Client: What surface does this minibinder cover on its target, the COX assembly mitochondrial protein from Trichomonascaceae?

Target sequence: MSSTPATAHTNLSSETSSTTATSASSGRKVPAWMLAPYEEKEVRARCQEQADRMCADKFLAFGRCSEKNQLLFSWKCAEQKKAMIDCVAYWGSTEKFEEVQDRYITEKQEKLRKEGRL

Starting binder, 93 residues: DLEEELEELEERLEEIEEELEEQGITPEEFREVFFEVLGKIVEENEDELGLYYRVFQYFKEKYPGNPELQERLMEFFELQIKYERLEEELEEQ

Here is the predicted structure of the unmutated complex.
């Protein structure tokens, strides 16, 4: 069963339904906090990019250690692994995710304001 | 004795490493898979156990006709988890 935008679509039966079938986001004011699935993916991608940037040195340190230790690196590089895991956990925390999400929403609101849609 | 138990685990881990390499798992491939999965942890908010499970699944799918390799790889991860737990216990003493 697919989710359906069925409630919007009694409007589909007229030529003016193209005005009402203009995407709801383009023809109606949508709360800026209501993210479409593709926007949610963008926020997650930004979180990933931030974590990658902030933890890059720890990833490198673990990577260098791993090159010296064959298959045993997860055990033998425990200090570097812990530092990296702790860094990833910090930047992947709910708090950090919400900071990125809030910034994204602020940018969306400003964009909509400039376009006259907010 | 936690120190003696840790030494026994170290010996077994080294033995399993040799067995895995003999069965075809190269250090380069293992490292590439491990780091690829690790990079996804932030996106999916998974812990270390989830990391090992995903790496195991990759190699299980790559070598489906080799149950000995799959068993040794599972033991490899289980013993690393046990080693880490015992090491934490030793530090708390």

Consultant: It covers a largely hydrophobic patch: target F59, F62, M84 and V88 on helices, L71 and L72 in a loop, and F73 and W75 just beyond it. Target S74 and K81 offer polar partners. The structures and outcomes here are all computed, so each verdict on binding is a prediction from a modeled interface, not a measurement.

Client: What do the binder substitutions E48->R and Y83->F do together?

Consultant: Predicted affinity falls, so the starting design remains the parent, the one each variant is built on. Binder E48 in helix 3 forms a salt bridge with target K81, and Y83 in helix 4 rests on target W75. The variant has no reliable pose. Arginine may repel the lysine, but the two effects cannot be separated.

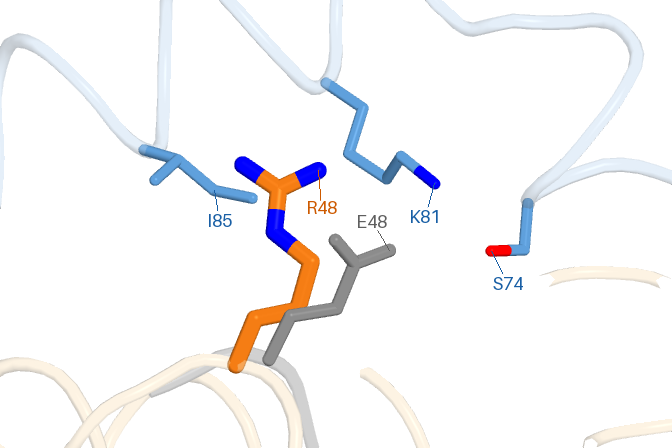
E48->R laid onto the parent's pose, with the old side chain gray, the new one orange and target S74, K81 and I85 blue. Dashes in these pictures mark polar contacts in a single prediction; the description keeps to bonds found in a majority of the models.

Client: What about E17->Y?

Consultant: It is predicted to bind worse. In helix 1, binder E17 touches target L71 and L72 and hydrogen-bonds to the L71 backbone. The tyrosine cannot be placed with confidence; its ring may be too bulky beside this loop.

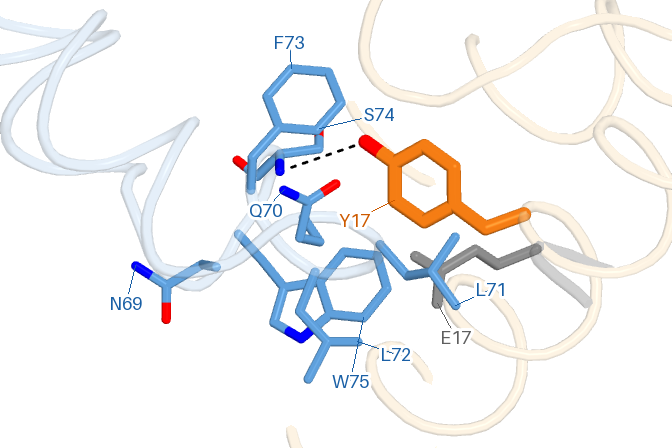
E17->Y beside target Q70, L71, L72 and F73.

Client: And Y52->K with E84->Q?

Consultant: That pair is expected to hurt. Binder Y52 in helix 3 grazes target S74 and K81, and E84 in helix 4 also brushes that lysine. The new contacts are uncertain, but both substitutions make the binder more positive near a positive target residue, a plausible cost.

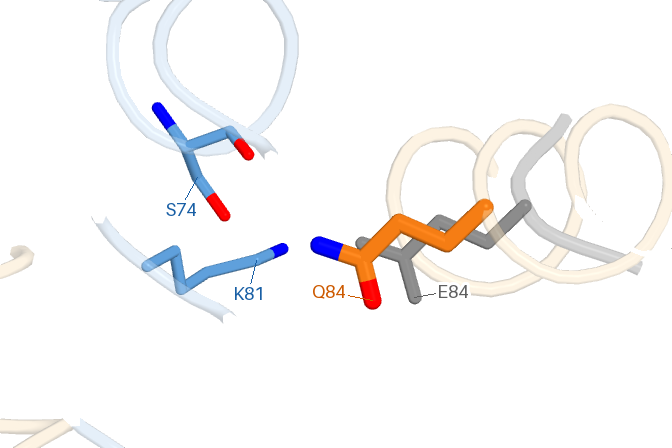
E84->Q laid onto the parent's pose, near target S74 and K81.

Client: How does R31->F fare?

Consultant: Predicted affinity rises sharply, and this variant becomes the parent. In helix 2, binder R31 lies against target S66, E67 and F73. Phenylalanine keeps S66 and F73, leaves E67 and adds F62, Q70 and L71. A nonpolar ring probably suits this aromatic neighborhood better than a flexible, charged chain. Elsewhere, binder I41 gains a backbone hydrogen bond to target Q48, while binder F34 loses target F73 and S74.

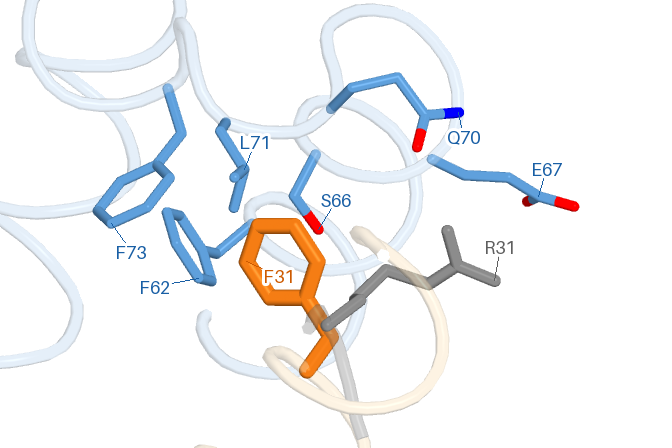
R31->F among target F62, S66, E67, Q70, L71 and F73.

Client: What does L13->V do on that parent?

Consultant: It is predicted to be neutral and is not kept. Binder L13 in helix 1 touches target W75, and valine touches L71 and L72 as well. Binder E10 and E48 gain salt bridges, while a few packing contacts disappear, so the changes may cancel.

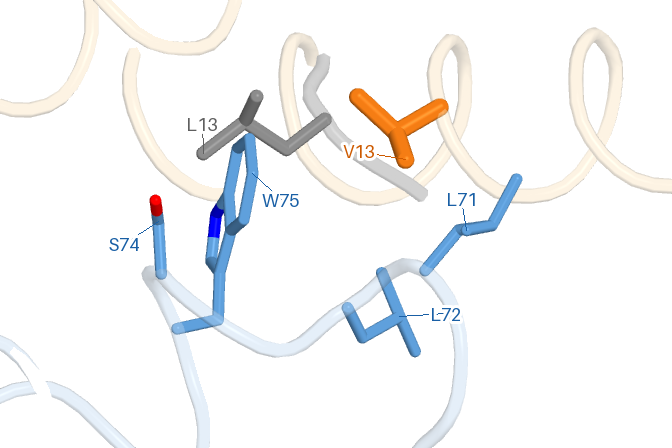
L13->V near target L71, L72, S74 and W75.

Client: And E11->A with D47->G?

Consultant: This variant comes out far behind in the prediction. Neither binder E11 in helix 1 nor D47 in a loop steadily touches the target, and no dependable pose emerges. The contacts do not explain the loss.

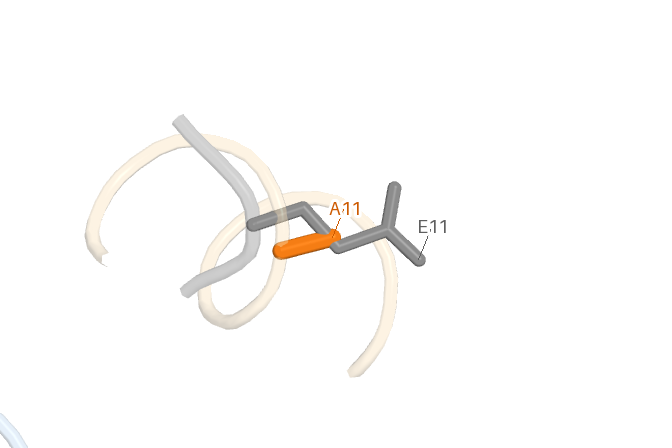
E11->A, with no target residue close enough to draw.

Client: What happens with F34->Y and Q80->E?

Consultant: Predicted affinity falls steeply. Binder F34 in helix 2 meets target F62, while Q80 in helix 4 lies against target F73 and S74 and hydrogen-bonds to K81. The variant's placement is unresolved. Burying a tyrosine hydroxyl could be costly, but this pair alone cannot assign blame.

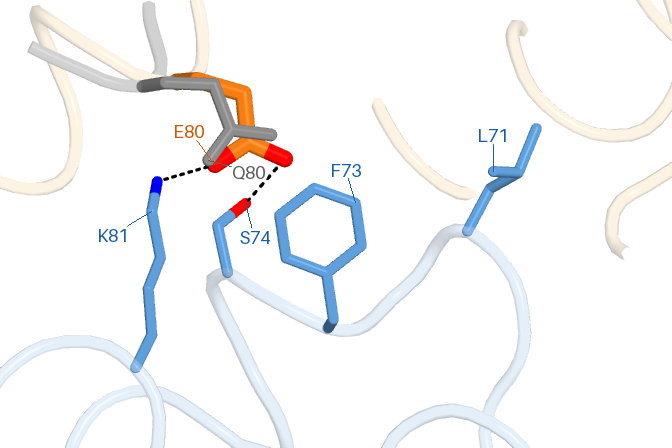
Q80->E near target L71, F73, S74 and K81.

Client: Suppose Q80->E comes with F35->M instead?

Consultant: That is predicted to be strongly deleterious. Binder F35 in helix 2 covers target F62 and G63, whereas methionine meets F62 and M84. Binder E80 hydrogen-bonds to target S74 and touches W75, without the link to K81, and the whole binder shifts. A flat ring may fit over the glycine better than methionine does, though either substitution could contribute.

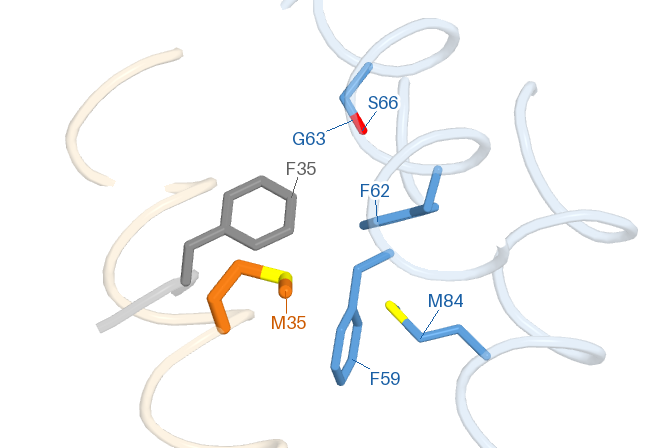
F35->M among target F59, F62, G63, S66 and M84.

Client: How about E17->A with F30->Y?

Consultant: The pair is predicted to bind much worse. Alanine cannot make the side-chain hydrogen bond from binder E17 to target L71. Binder F30 in helix 2 sits against target L71 and F73, where a hydroxyl might lack a partner. Without a trustworthy pose, both explanations stay open.

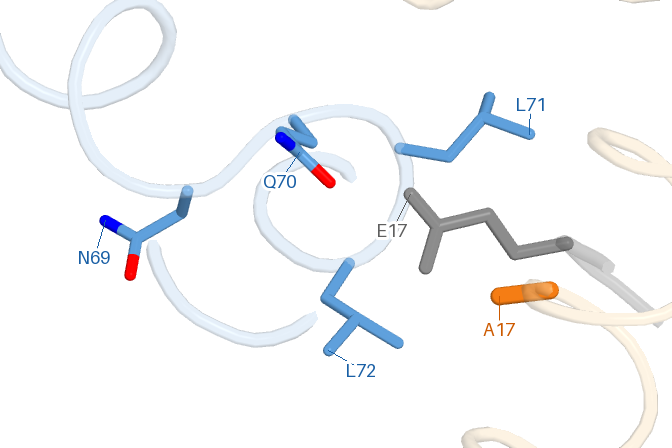
E17->A beside target N69, Q70, L71 and L72.

Client: And L13->F with Y83->L?

Consultant: They are expected to hurt badly. Binder L13 and Y83 both touch target W75 in the parent, and the new arrangement is unclear. Enlarging one side chain while removing the other's ring may spoil the fit around the tryptophan.

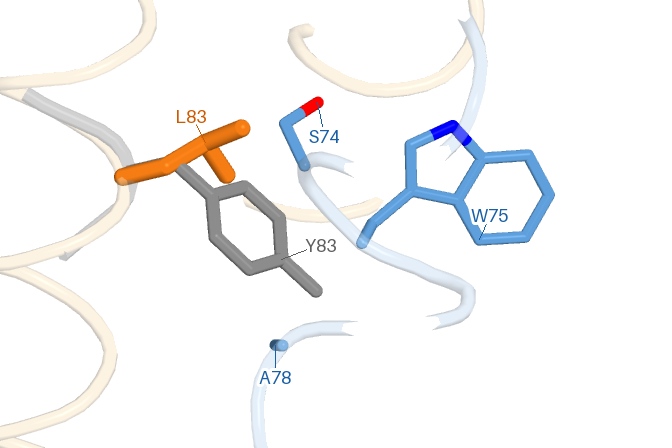
Y83->L laid onto the parent's pose, near target S74, W75 and A78.

Client: What does E48->A do alone?

Consultant: It brings a large fall in predicted affinity. In this parent, binder E48 leans on target I85, with K81 nearby. The variant has no convincing pose, but alanine presumably gives up both reach and a favorable negative charge.

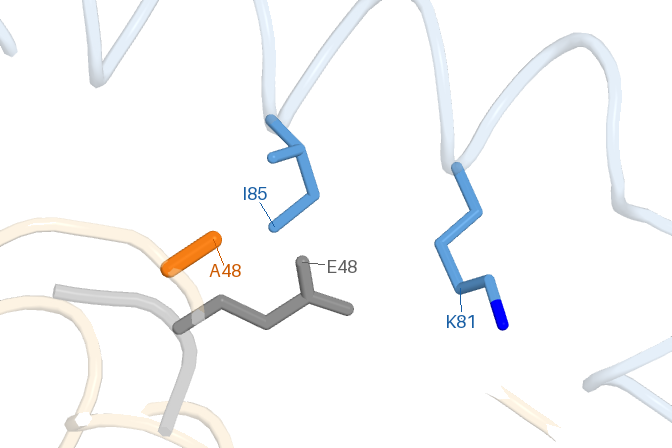
E48->A near target K81 and I85.

Client: And V42->M?

Consultant: It comes out far behind in the prediction. Binder V42 in helix 2 nestles against target C47, Q48 and G92, with a backbone hydrogen bond to Q48. Methionine's position is uncertain; it may be too long for a site that suits compact valine.

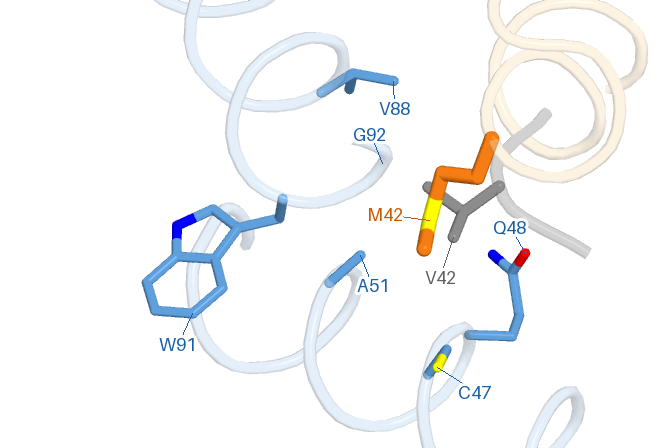
V42->M among target C47, Q48, A51, V88 and G92.

Client: What about F30->M with L51->F?

Consultant: This variant is predicted to bind far worse, and it cannot be positioned reliably. It removes the binder ring that meets target L71 and F73, and enlarges binder L51 in helix 3, which only skims target I85. Lost aromatic packing or new crowding could be responsible.

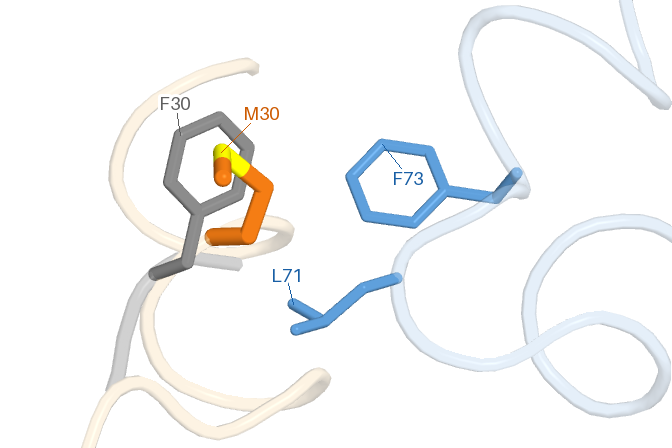
F30->M beside target L71 and F73.

Client: What does Q80->E do by itself?

Consultant: Predicted affinity is about unchanged, so the parent stays. Binder E80 replaces the hydrogen bond to target K81 with a salt bridge and hydrogen-bonds to S74. However, it loses target F73, and binder E84 loses K81. The cost of partly burying a charge may also offset the gains. This result points to F34->Y and F35->M as the likely liabilities in the earlier pairs, at least alongside E80.

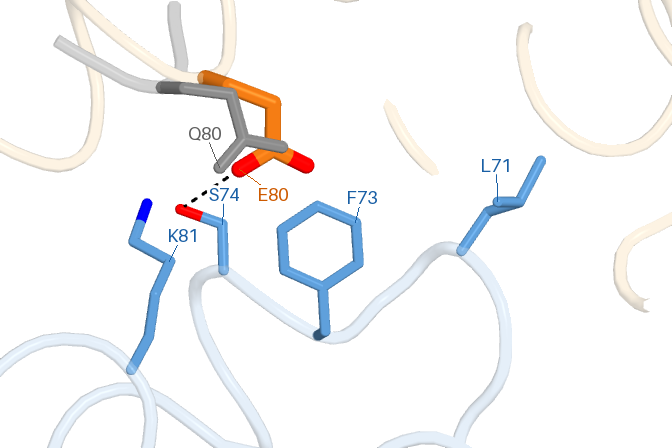
Q80->E with target L71, F73, S74 and K81.

Client: And E17->A together with Q80->E?

Consultant: The combination is predicted to be beneficial and becomes the parent, retaining F31. Binder A17 still touches target L71 but gives up the backbone hydrogen bond and L72. Binder E80 lies against target F73 and S74, hydrogen-bonds to S74 and forms a salt bridge with K81, which binder E48 now bridges too.

Since Q80->E alone is neutral, alanine appears to help in its company, perhaps by letting the binder settle against the loop. It also makes F30->Y the stronger suspect in the earlier pair with E17->A.

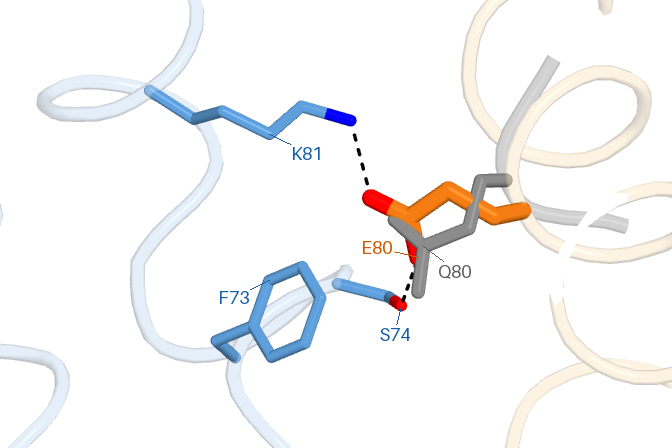
Q80->E beside target F73, S74 and K81.

Client: How do L6->I and E21->L fare?

Consultant: They are predicted to be highly deleterious. Both sit in binder helix 1, where position 6 has no steady target contact before or after. E21 only grazes target Q70 and L71; leucine rests on L71, while binder P27 loses that contact. This small exchange hardly explains so large a loss.

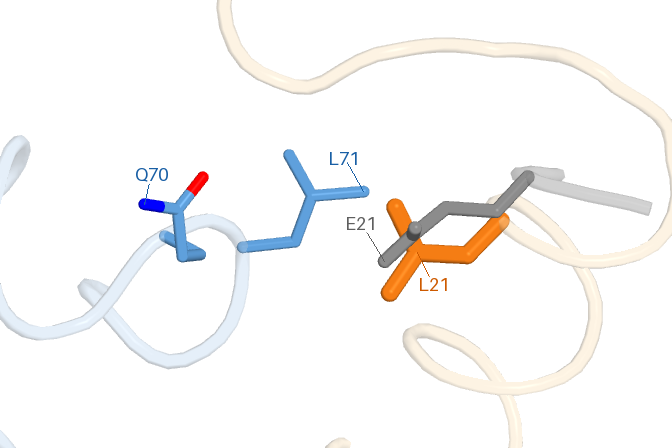
E21->L near target Q70 and L71.

Client: What does V42->M do on this parent?

Consultant: Again, predicted affinity falls sharply. Methionine trades valine's contacts with target C47, Q48 and G92 for A51, F59 and V88. The backbone hydrogen bonds from binder positions 41 and 42 to target Q48 vanish, and binder E43 loses target R44. The longer chain seems to pry this stretch of helix from its seat.

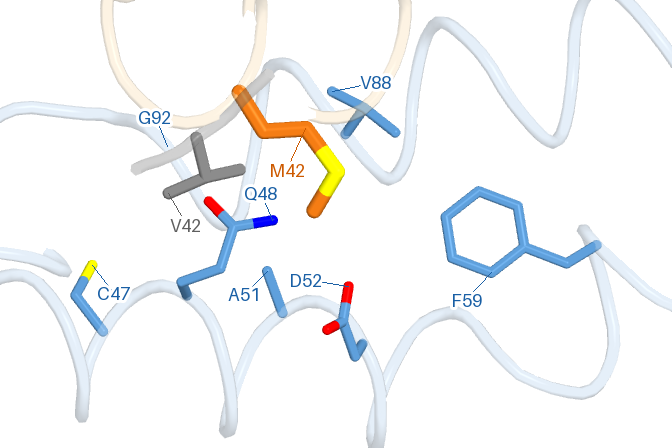
V42->M among target C47, Q48, A51, F59, V88 and G92.

Client: And F35->M with E78->D?

Consultant: That pair is expected to hurt greatly. Methionine again keeps target F62 and exchanges G63 for M84. Binder F31 loses target Q70, and binder G39 loses its backbone hydrogen bond to target Q48. Position 78 in binder helix 4 has no steady contact either way. Methionine is the likelier cause, though aspartate could weaken the helix.

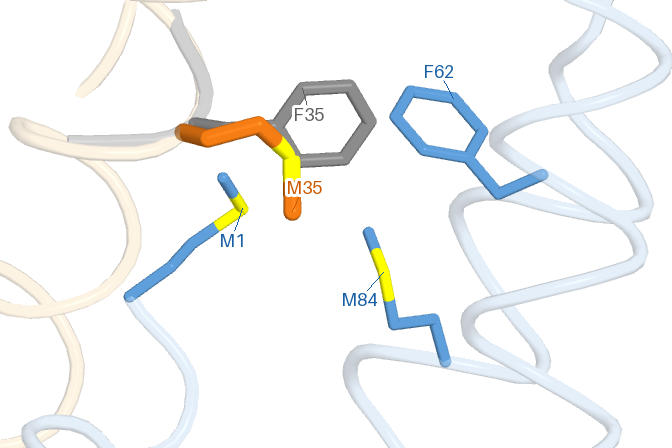
F35->M with the old binder laid onto the new pose, near target F62 and M84.

Client: Which design is best overall?

Consultant: The one carrying E17->A, R31->F and Q80->E, which is predicted to bind far better than the start and has a confidently modeled interface.

Final binder: DLEEELEELEERLEEIAEELEEQGITPEEFFEVFFEVLGKIVEENEDELGLYYRVFQYFKEKYPGNPELQERLMEFFELEIKYERLEEELEEQ

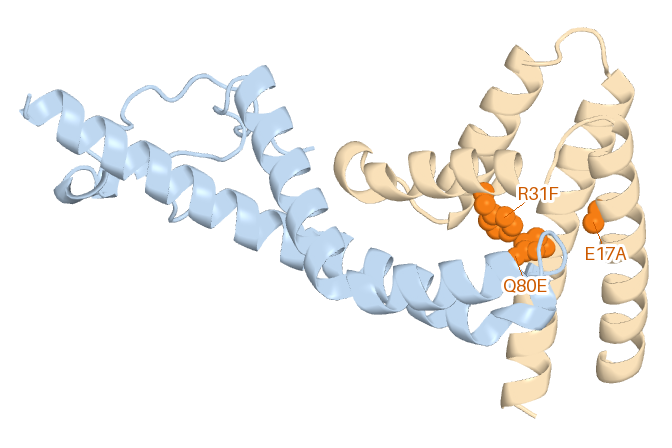
The whole final complex, with the target pale blue, the binder pale orange and the side chains that differ from the start as orange spheres.

Client: So what does this target want from a binder?

Consultant: The predictions favor phenylalanines at binder positions 30, 31, 34 and 35, covering target F62, G63, L71 and F73. The evidence is clearest at 31, since the others change only in pairs. They favor compact valine at binder 42, where the surrounding backbone hydrogen-bonds to target Q48, and glutamate at binder 48 near target K81. Glutamate at binder 80, facing target S74 and K81, comes out ahead when paired with a small alanine at 17. Around target W75, binder L13 and Y83 are worth keeping, with valine tolerated at 13.

The predictions disfavor bulk at binder 17 and 42 and trimming E48 to alanine. More tentatively, they disfavor added positive charge near target K81, and tyrosine or methionine in place of the binder's clustered phenylalanines.